Shaping a minibinder against a DUF3349 domain-containing protein

The surface this binder covers is a patch of short helices and adjoining loops on a DUF3349 domain-containing protein from Brevibacillus. One side is rich in charged and polar groups, while the other offers an exposed tyrosine and small alanines. An 86-residue minibinder lies across it, using its third and fourth helices.

Target sequence: MSEKHASSLKSTYILLDKAFPNGIDERHYFSLLKVLYEHLSDRNLAEVISKVSGKAESIVLNDIYKVAANIVTCEEVPTVIEMLNFCGFSKWIEEE

Starting binder: MFSNEEIKKFAAEQVEKILEELGGDKELLEELISLFKEAVKKAEIDNYFELLEFINDIQEVLSSSDYKYFKRKMQPVLQEINKLLQ

Predicted starting complex, target first:
């Protein structure tokens, strides 16, 4: 894994630490994956969520594909968007 | 009910279309399309994660703006493949 990958995700960890200071709960997990899906590569999203959630990266990657293919229901998308917006989501989108 | 071969053909056609819409280095794009078509031939339909792994590999070689476009255009393709597998 290159250092370019690790350093390019710093702002994402900052955003998630602000929005989910106590970790990513099961209620918001799949919706968070759906909200971030278009902004990160599958590999980067899996890496970040793995480190924040404690789930194995391979498990998270599998969950990302379930979200992308509509295999799982993501009922909290508006809630997660609002949570991220309070933590600088718009600025994060511009910098990614 | 769609056959495995019909699903693979649909996937290959959609990825090829999306990569051609991106433009850029013609030789690189042609090689990516060829490699994807080979991966599609190997994919097992009851578990399509090998196909999705190659889709992830495509993202790794694209620029930031290109892989985001690719992922956005691929969502309805992945959704249709999932429907066809049911």
């Amino acid at each position: 894994m290159s250092e370019k990958h690790a350093s390019s995700l710093k702002s994402t960890y900052i955003l998630l630490d602000k929005a989910f200071p106590n970790g990513i709960d099961e209620r918001h997990y799949f919706s968070l994956l759906k909200v971030l899906y278009e902004h990160l590569s599958d590999r980067n999203l899996a890496e970040v969520i793995s480190k924040v959630s404690g789930k194995a990266e391979s498990i998270v990657l599998n969950d990302i594909y379930k979200v992308a293919a509509n295999i799982v229901t993501c009922e909290e998308v508006p809630t997660v968007i609002e949570m991220l917006n309070f933590c600088g989501f718009s600025k994060w989108i511009e910098e990614e | 009910m769609f056959s495995n071969e019909e699903i693979k053909k649909f996937a290959a056609e959609q990825v090829e279309k999306i990569l051609e819409e991106l433009g850029g280095d013609k030789e690189l794009l042609e090689e990516l399309i060829s490699l994807f078509k080979e991966a599609v031939k190997k994919a097992e339909i009851d578990n399509y994660f090998e196909l999705l792994e190659f889709i992830n590999d495509i993202q790794e070689v694209l620029s930031s703006s290109d892989y985001k476009y690719f992922k956005r255009k691929m969502q309805p393709v992945l959704q249709e493949i999932n429907k066809l597998l049911q």

None of these binders has been made or tested, so every structure and binding effect is a prediction. Each round alters the working design, the best binder so far, and is judged against it.

What happens if the binder's Lys71 is cut back to alanine, K71A? By the model, the variant is far less likely to bind. From the fourth helix, the lysine rests against the target's Tyr37, hydrogen-bonds to the backbone of Tyr37 and Leu40, and forms a salt bridge with Asp42. Alanine has neither the reach nor the charge for this, and no reliable complex emerges. Lys71 stays.

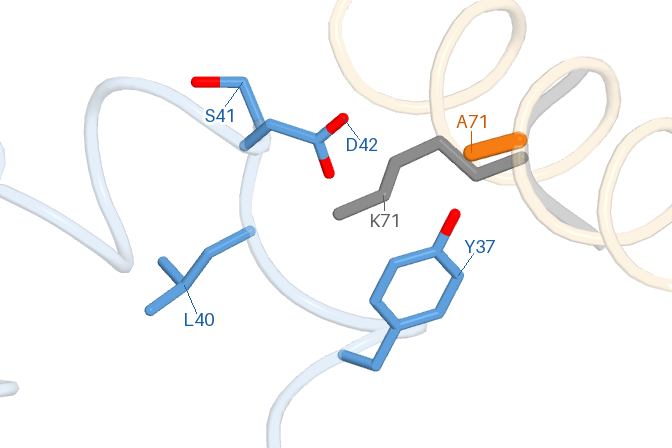
K71A, overlaid on the earlier pose beside target Tyr37, Leu40, Ser41 and Asp42, with the old side chain gray, the new one orange and the target's residues blue. Dashes in these pictures mark polar contacts in a single prediction; the text goes by what most predictions agree on, which may be fewer bonds.

How about D66N, which turns an acid on the fourth helix into an amide? The model finds this binder less likely to bind. Neither side chain keeps steady contact with the target, so the interface does not explain the loss, and the swap is dropped.

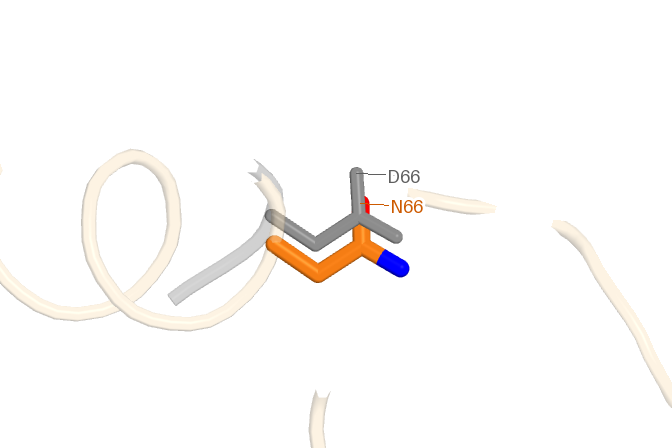
D66N, with no target residue near enough to draw.

What if E53Q and Q59E move a negative charge along the third helix? Binding becomes far less likely in the model, which cannot settle on a pose. The binder's Glu53 has no lasting target contact, but its Gln59 lies against the target's Asp42, hydrogen-bonding to both side chain and backbone. Glutamate there would set acid against acid. That is a plausible cause, though this paired round cannot assign blame, and neither swap is kept.

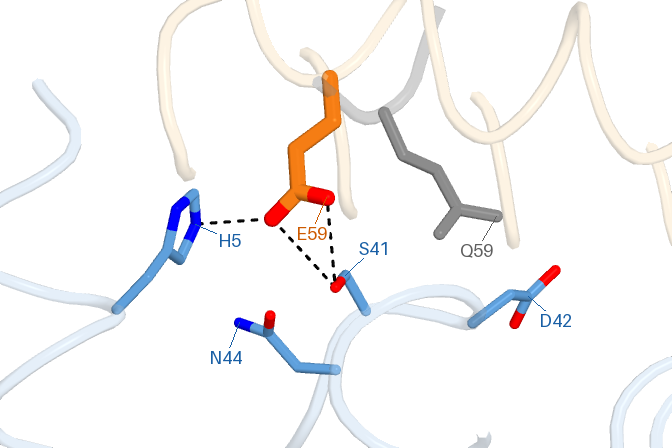
Q59E beside target His5, Ser41, Asp42 and Asn44.

What does N56T do on the same helix? It makes the binder more likely to bind, by the model. Asparagine only grazes the target's Asp42, Arg43 and Tyr65, whereas threonine nestles against the first two and hydrogen-bonds to the tyrosine. Its methyl and hydroxyl probably suit a spot needing both a close fit and a polar partner. Elsewhere, the binder's Glu60 gains a hydrogen bond to the target's Ser41, while its Phe49 loses touch with Asn62. Thr56 enters the working design.

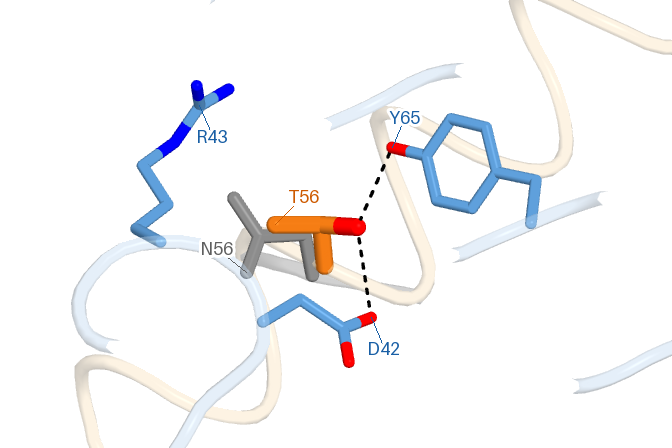
N56T beside target Asp42, Arg43 and Tyr65.

And Q59E by itself? The prediction is a binder far less likely to bind, with no dependable pose. This swap alone is therefore enough to do the damage. Glutamine's amide can donate a hydrogen bond to the target's Asp42, while a charged glutamate cannot and presumably repels it. Gln59 remains.

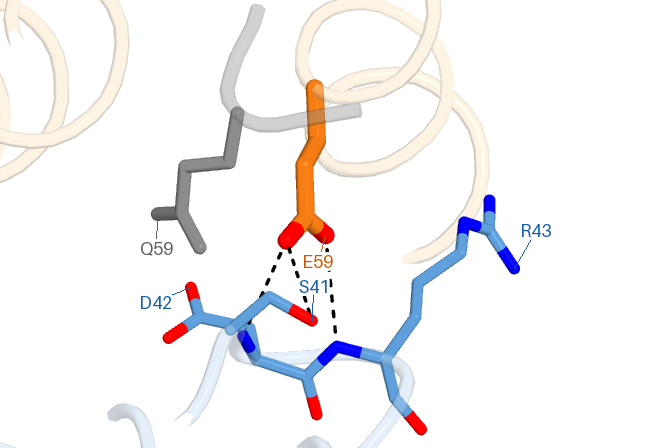
Q59E beside target Ser41, Asp42 and Arg43.

How does the pair L62N and Q79M fare? The model rates it far less likely to bind and cannot place it with confidence. The binder's Leu62 sits in a loop without steady target contact. Its Gln79, on the fourth helix, hydrogen-bonds to the backbone of the target's Ala68 and lies against Ala69 and Asn70. Methionine cannot donate that bond, but losing the leucine might also unsettle the binder's fold. The causes cannot be separated, and both swaps are discarded.

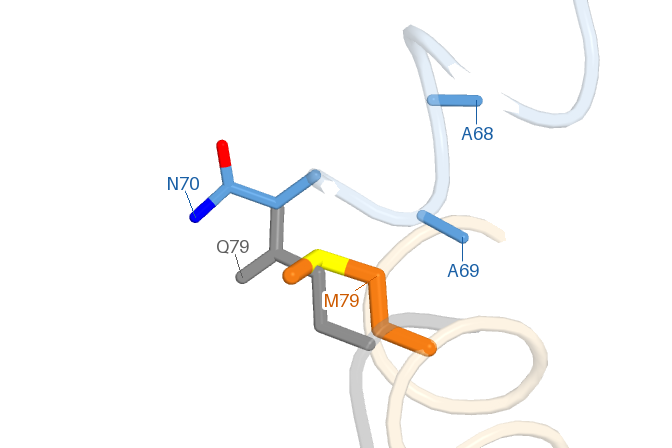
Q79M, overlaid on the earlier pose beside target Ala68, Ala69 and Asn70.

What comes of putting a ring on the third helix with E60Y? This variant is far less likely to bind, according to the model, and has no trustworthy pose. The binder's Glu60 hydrogen-bonds to the target's Ser41 and lies against the positively charged Arg43. Tyrosine removes the complementary charge and may be too bulky for the space, so glutamate is retained.

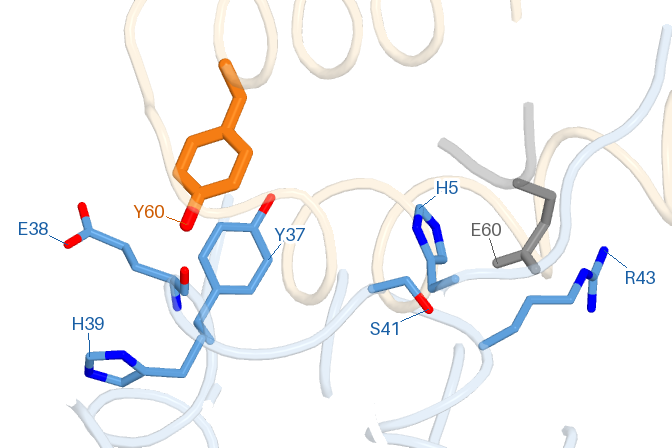
E60Y, overlaid on the earlier pose beside target His5, Tyr37, Glu38, His39, Ser41 and Arg43.

What about histidine in place of lysine, K71H? Predicted binding is far less likely, and the complex is no longer well defined. In the working design, Lys71 touches the target's Tyr37 and Ser41 while bonding to the nearby backbone and Asp42. Histidine is polar, but shorter and mostly uncharged at neutral pH. Taken with the alanine result, this suggests the site needs length and positive charge. The lysine stays.

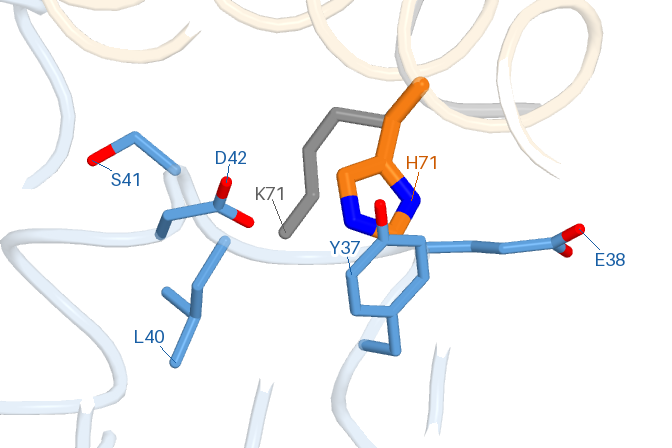
K71H, overlaid on the earlier pose beside target Tyr37, Glu38, Leu40, Ser41 and Asp42.

What follows when two leucines change together, L52D and L78M? The model judges the result far less likely to bind and finds no convincing placement. On the third helix, Leu52 leans on the target's Tyr65 and hydrogen-bonds to it through the backbone. On the fourth, Leu78 covers the target's Ala69. A short, charged aspartate seems a poor partner for an aromatic ring, but methionine may share the blame. Both leucines stay for this round.

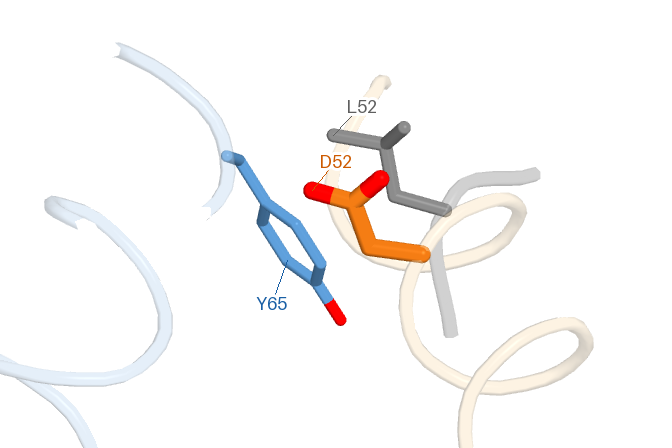
L52D, overlaid on the earlier pose beside target Tyr65.

How do L52R and S64N do? They too leave the binder far less likely to bind in the model, without a reliable pose. Arginine is long enough to cover the target's Tyr65, but may bring charge where leucine supplied a nonpolar surface. The binder's Ser64, on the fourth helix, only brushes the target's Glu96. Neither swap is isolated, and neither is adopted.

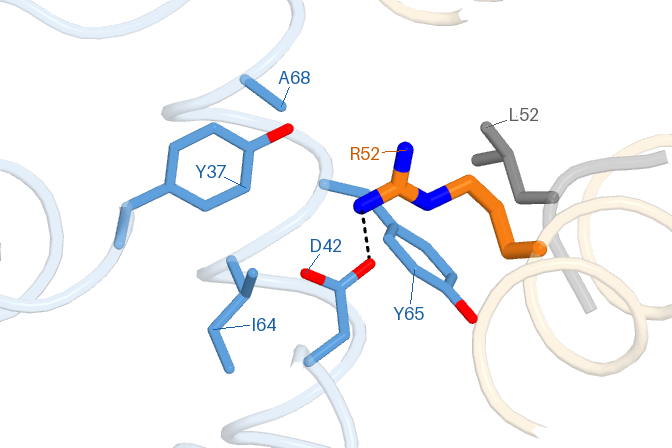
L52R beside target Tyr37, Asp42, Ile64, Tyr65 and Ala68.

What does L52T do with no accompanying swap? By the model, it is far less likely to bind, and again the pose is uncertain. Threonine has the same backbone as leucine, so the loss points to the side chain, which is probably too small and polar to cover the target's Tyr65. The working design is unchanged.

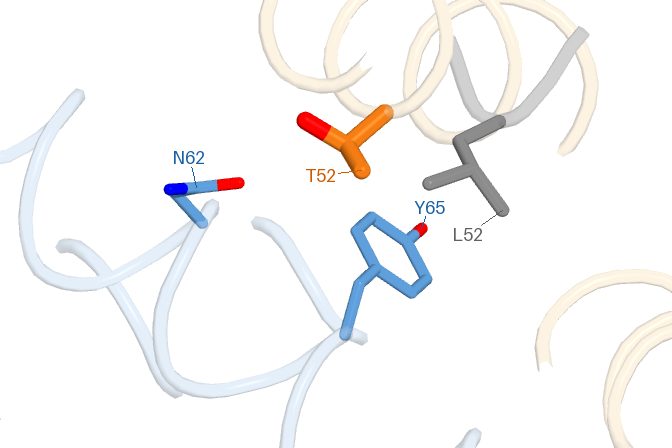
L52T beside target Asn62 and Tyr65.

And if L52Y comes with Q75K? This binder is more likely to bind, the model says. Tyr52 no longer shows leucine's backbone hydrogen bond, but it still lies against the target's Tyr65, extends to Leu61 and Asp42, and hydrogen-bonds to that aspartate. A broad ring with a polar tip seems suited to this boundary between nonpolar and charged surface.

On the fourth helix, Lys75 keeps glutamine's contact with the target's Tyr37 and replaces its hydrogen bond to Glu38 with a salt bridge. The binder's Phe49 also settles against the target's Leu61 and Asn62, and Thr56 gains a hydrogen bond to Arg43. Both swaps go forward, though neither can claim the credit alone.

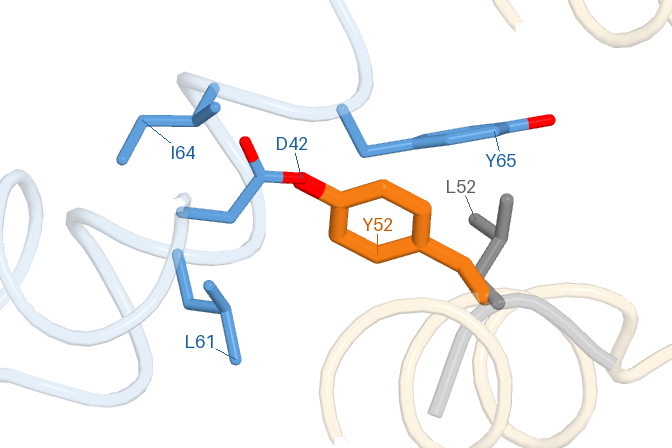
L52Y beside target Asp42, Leu61, Ile64 and Tyr65.

What is the effect of I55T on the third helix? The model makes it more likely to bind. Neither isoleucine nor threonine steadily touches the target here, although the binder's Lys75 now reaches the target's Ala68. A subtle shift of the helices is possible, but the contacts give no clear explanation. Thr55 joins the working design.

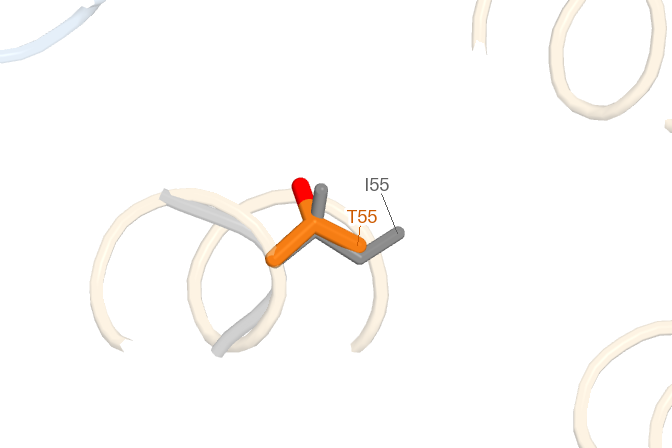
I55T, with no target residue near enough to draw.

What does an added hydroxyl bring in F49Y? The binder is about as likely to bind as before, by the model. On the third helix, Phe49 lies against the target's Leu61, Asn62 and Tyr65. Tyrosine keeps the last two, loses Leu61 and adds no hydrogen bond. The ring they share appears to be what counts, and phenylalanine stays.

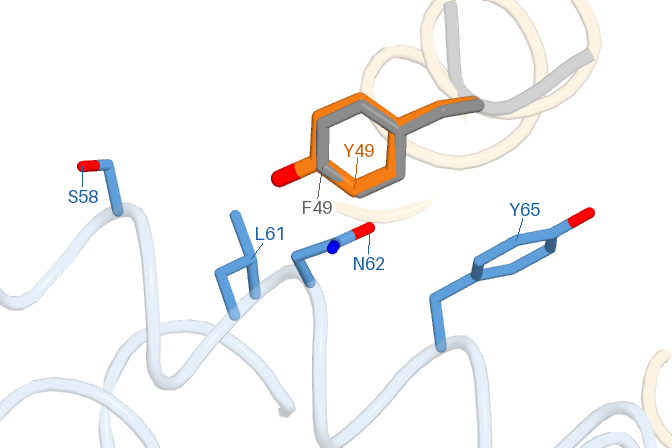
F49Y beside target Ser58, Leu61, Asn62 and Tyr65.

What about A12I, in the binder's first helix? The modelled likelihood of binding is essentially unchanged. Neither residue has steady contact with the target. The binder's Lys75 slips away from the target's Ala68, which suggests that this contact matters little by itself. Ala12 is kept.

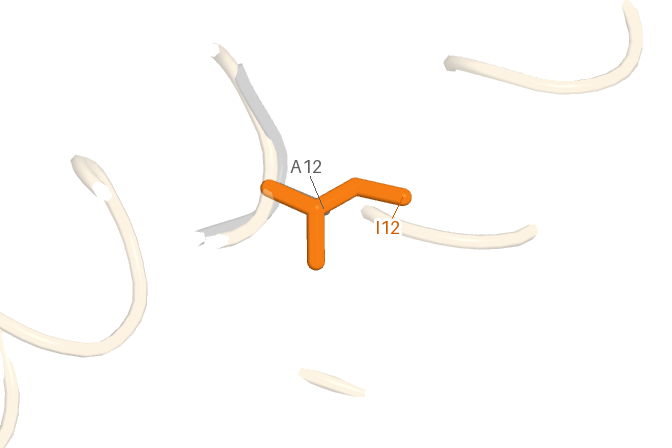
A12I, with no target residue near enough to draw.

How does Q59E fare in the present working design? Once more the model finds it far less likely to bind and offers no credible pose. Gln59 still hydrogen-bonds to the target's Asp42, and the swaps adopted around it evidently do not make up for placing an acid there. Glutamine stays.

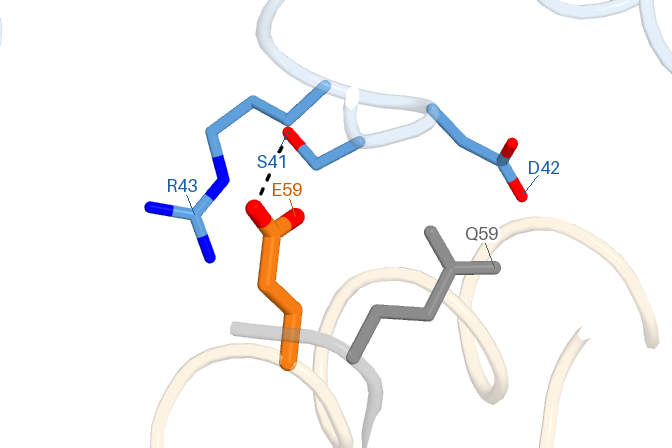
Q59E beside target Ser41, Asp42 and Arg43.

The best design thus carries L52Y, I55T, N56T and Q75K. By the model, it is far more likely to bind than the starting binder, and its interface is predicted with confidence.

Final binder: MFSNEEIKKFAAEQVEKILEELGGDKELLEELISLFKEAVKKAEIDNYFELYEFTTDIQEVLSSSDYKYFKRKMKPVLQEINKLLQ

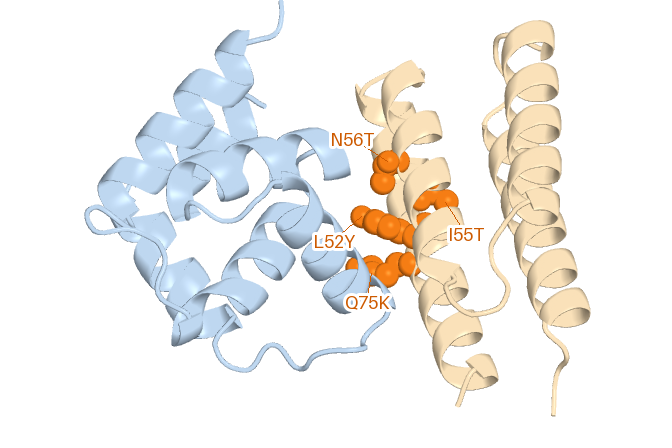
The whole final complex, with the target pale blue, the binder pale orange and the side chains that differ from the start as orange spheres.

So what does this target want? The predictions favor surrounding its Asp42 with a long positive side chain at binder position 71, a neutral amide at 59, and hydroxyl-bearing residues at 52 and 56. Its Arg43 is met by the binder's Asp57 and Glu60, and its Glu38 and Glu96 by lysines at 75 and 68. Over the target's Leu61 and Tyr65, the model prefers substantial, largely nonpolar side chains at 49 and 52. The binder's Tyr67 covers the target's Leu40 and Ser41, while Leu78, Gln79 and Asn82 hold the stretch from Ala68 to Ile71, though none of these was changed alone.

The predictions argue against an acid at binder position 59, a short or uncharged residue at 71, tyrosine at 60 and a small polar residue at 52. They also favor keeping Thr55 and Asp66, a reminder that positions with no steady target contact can still matter.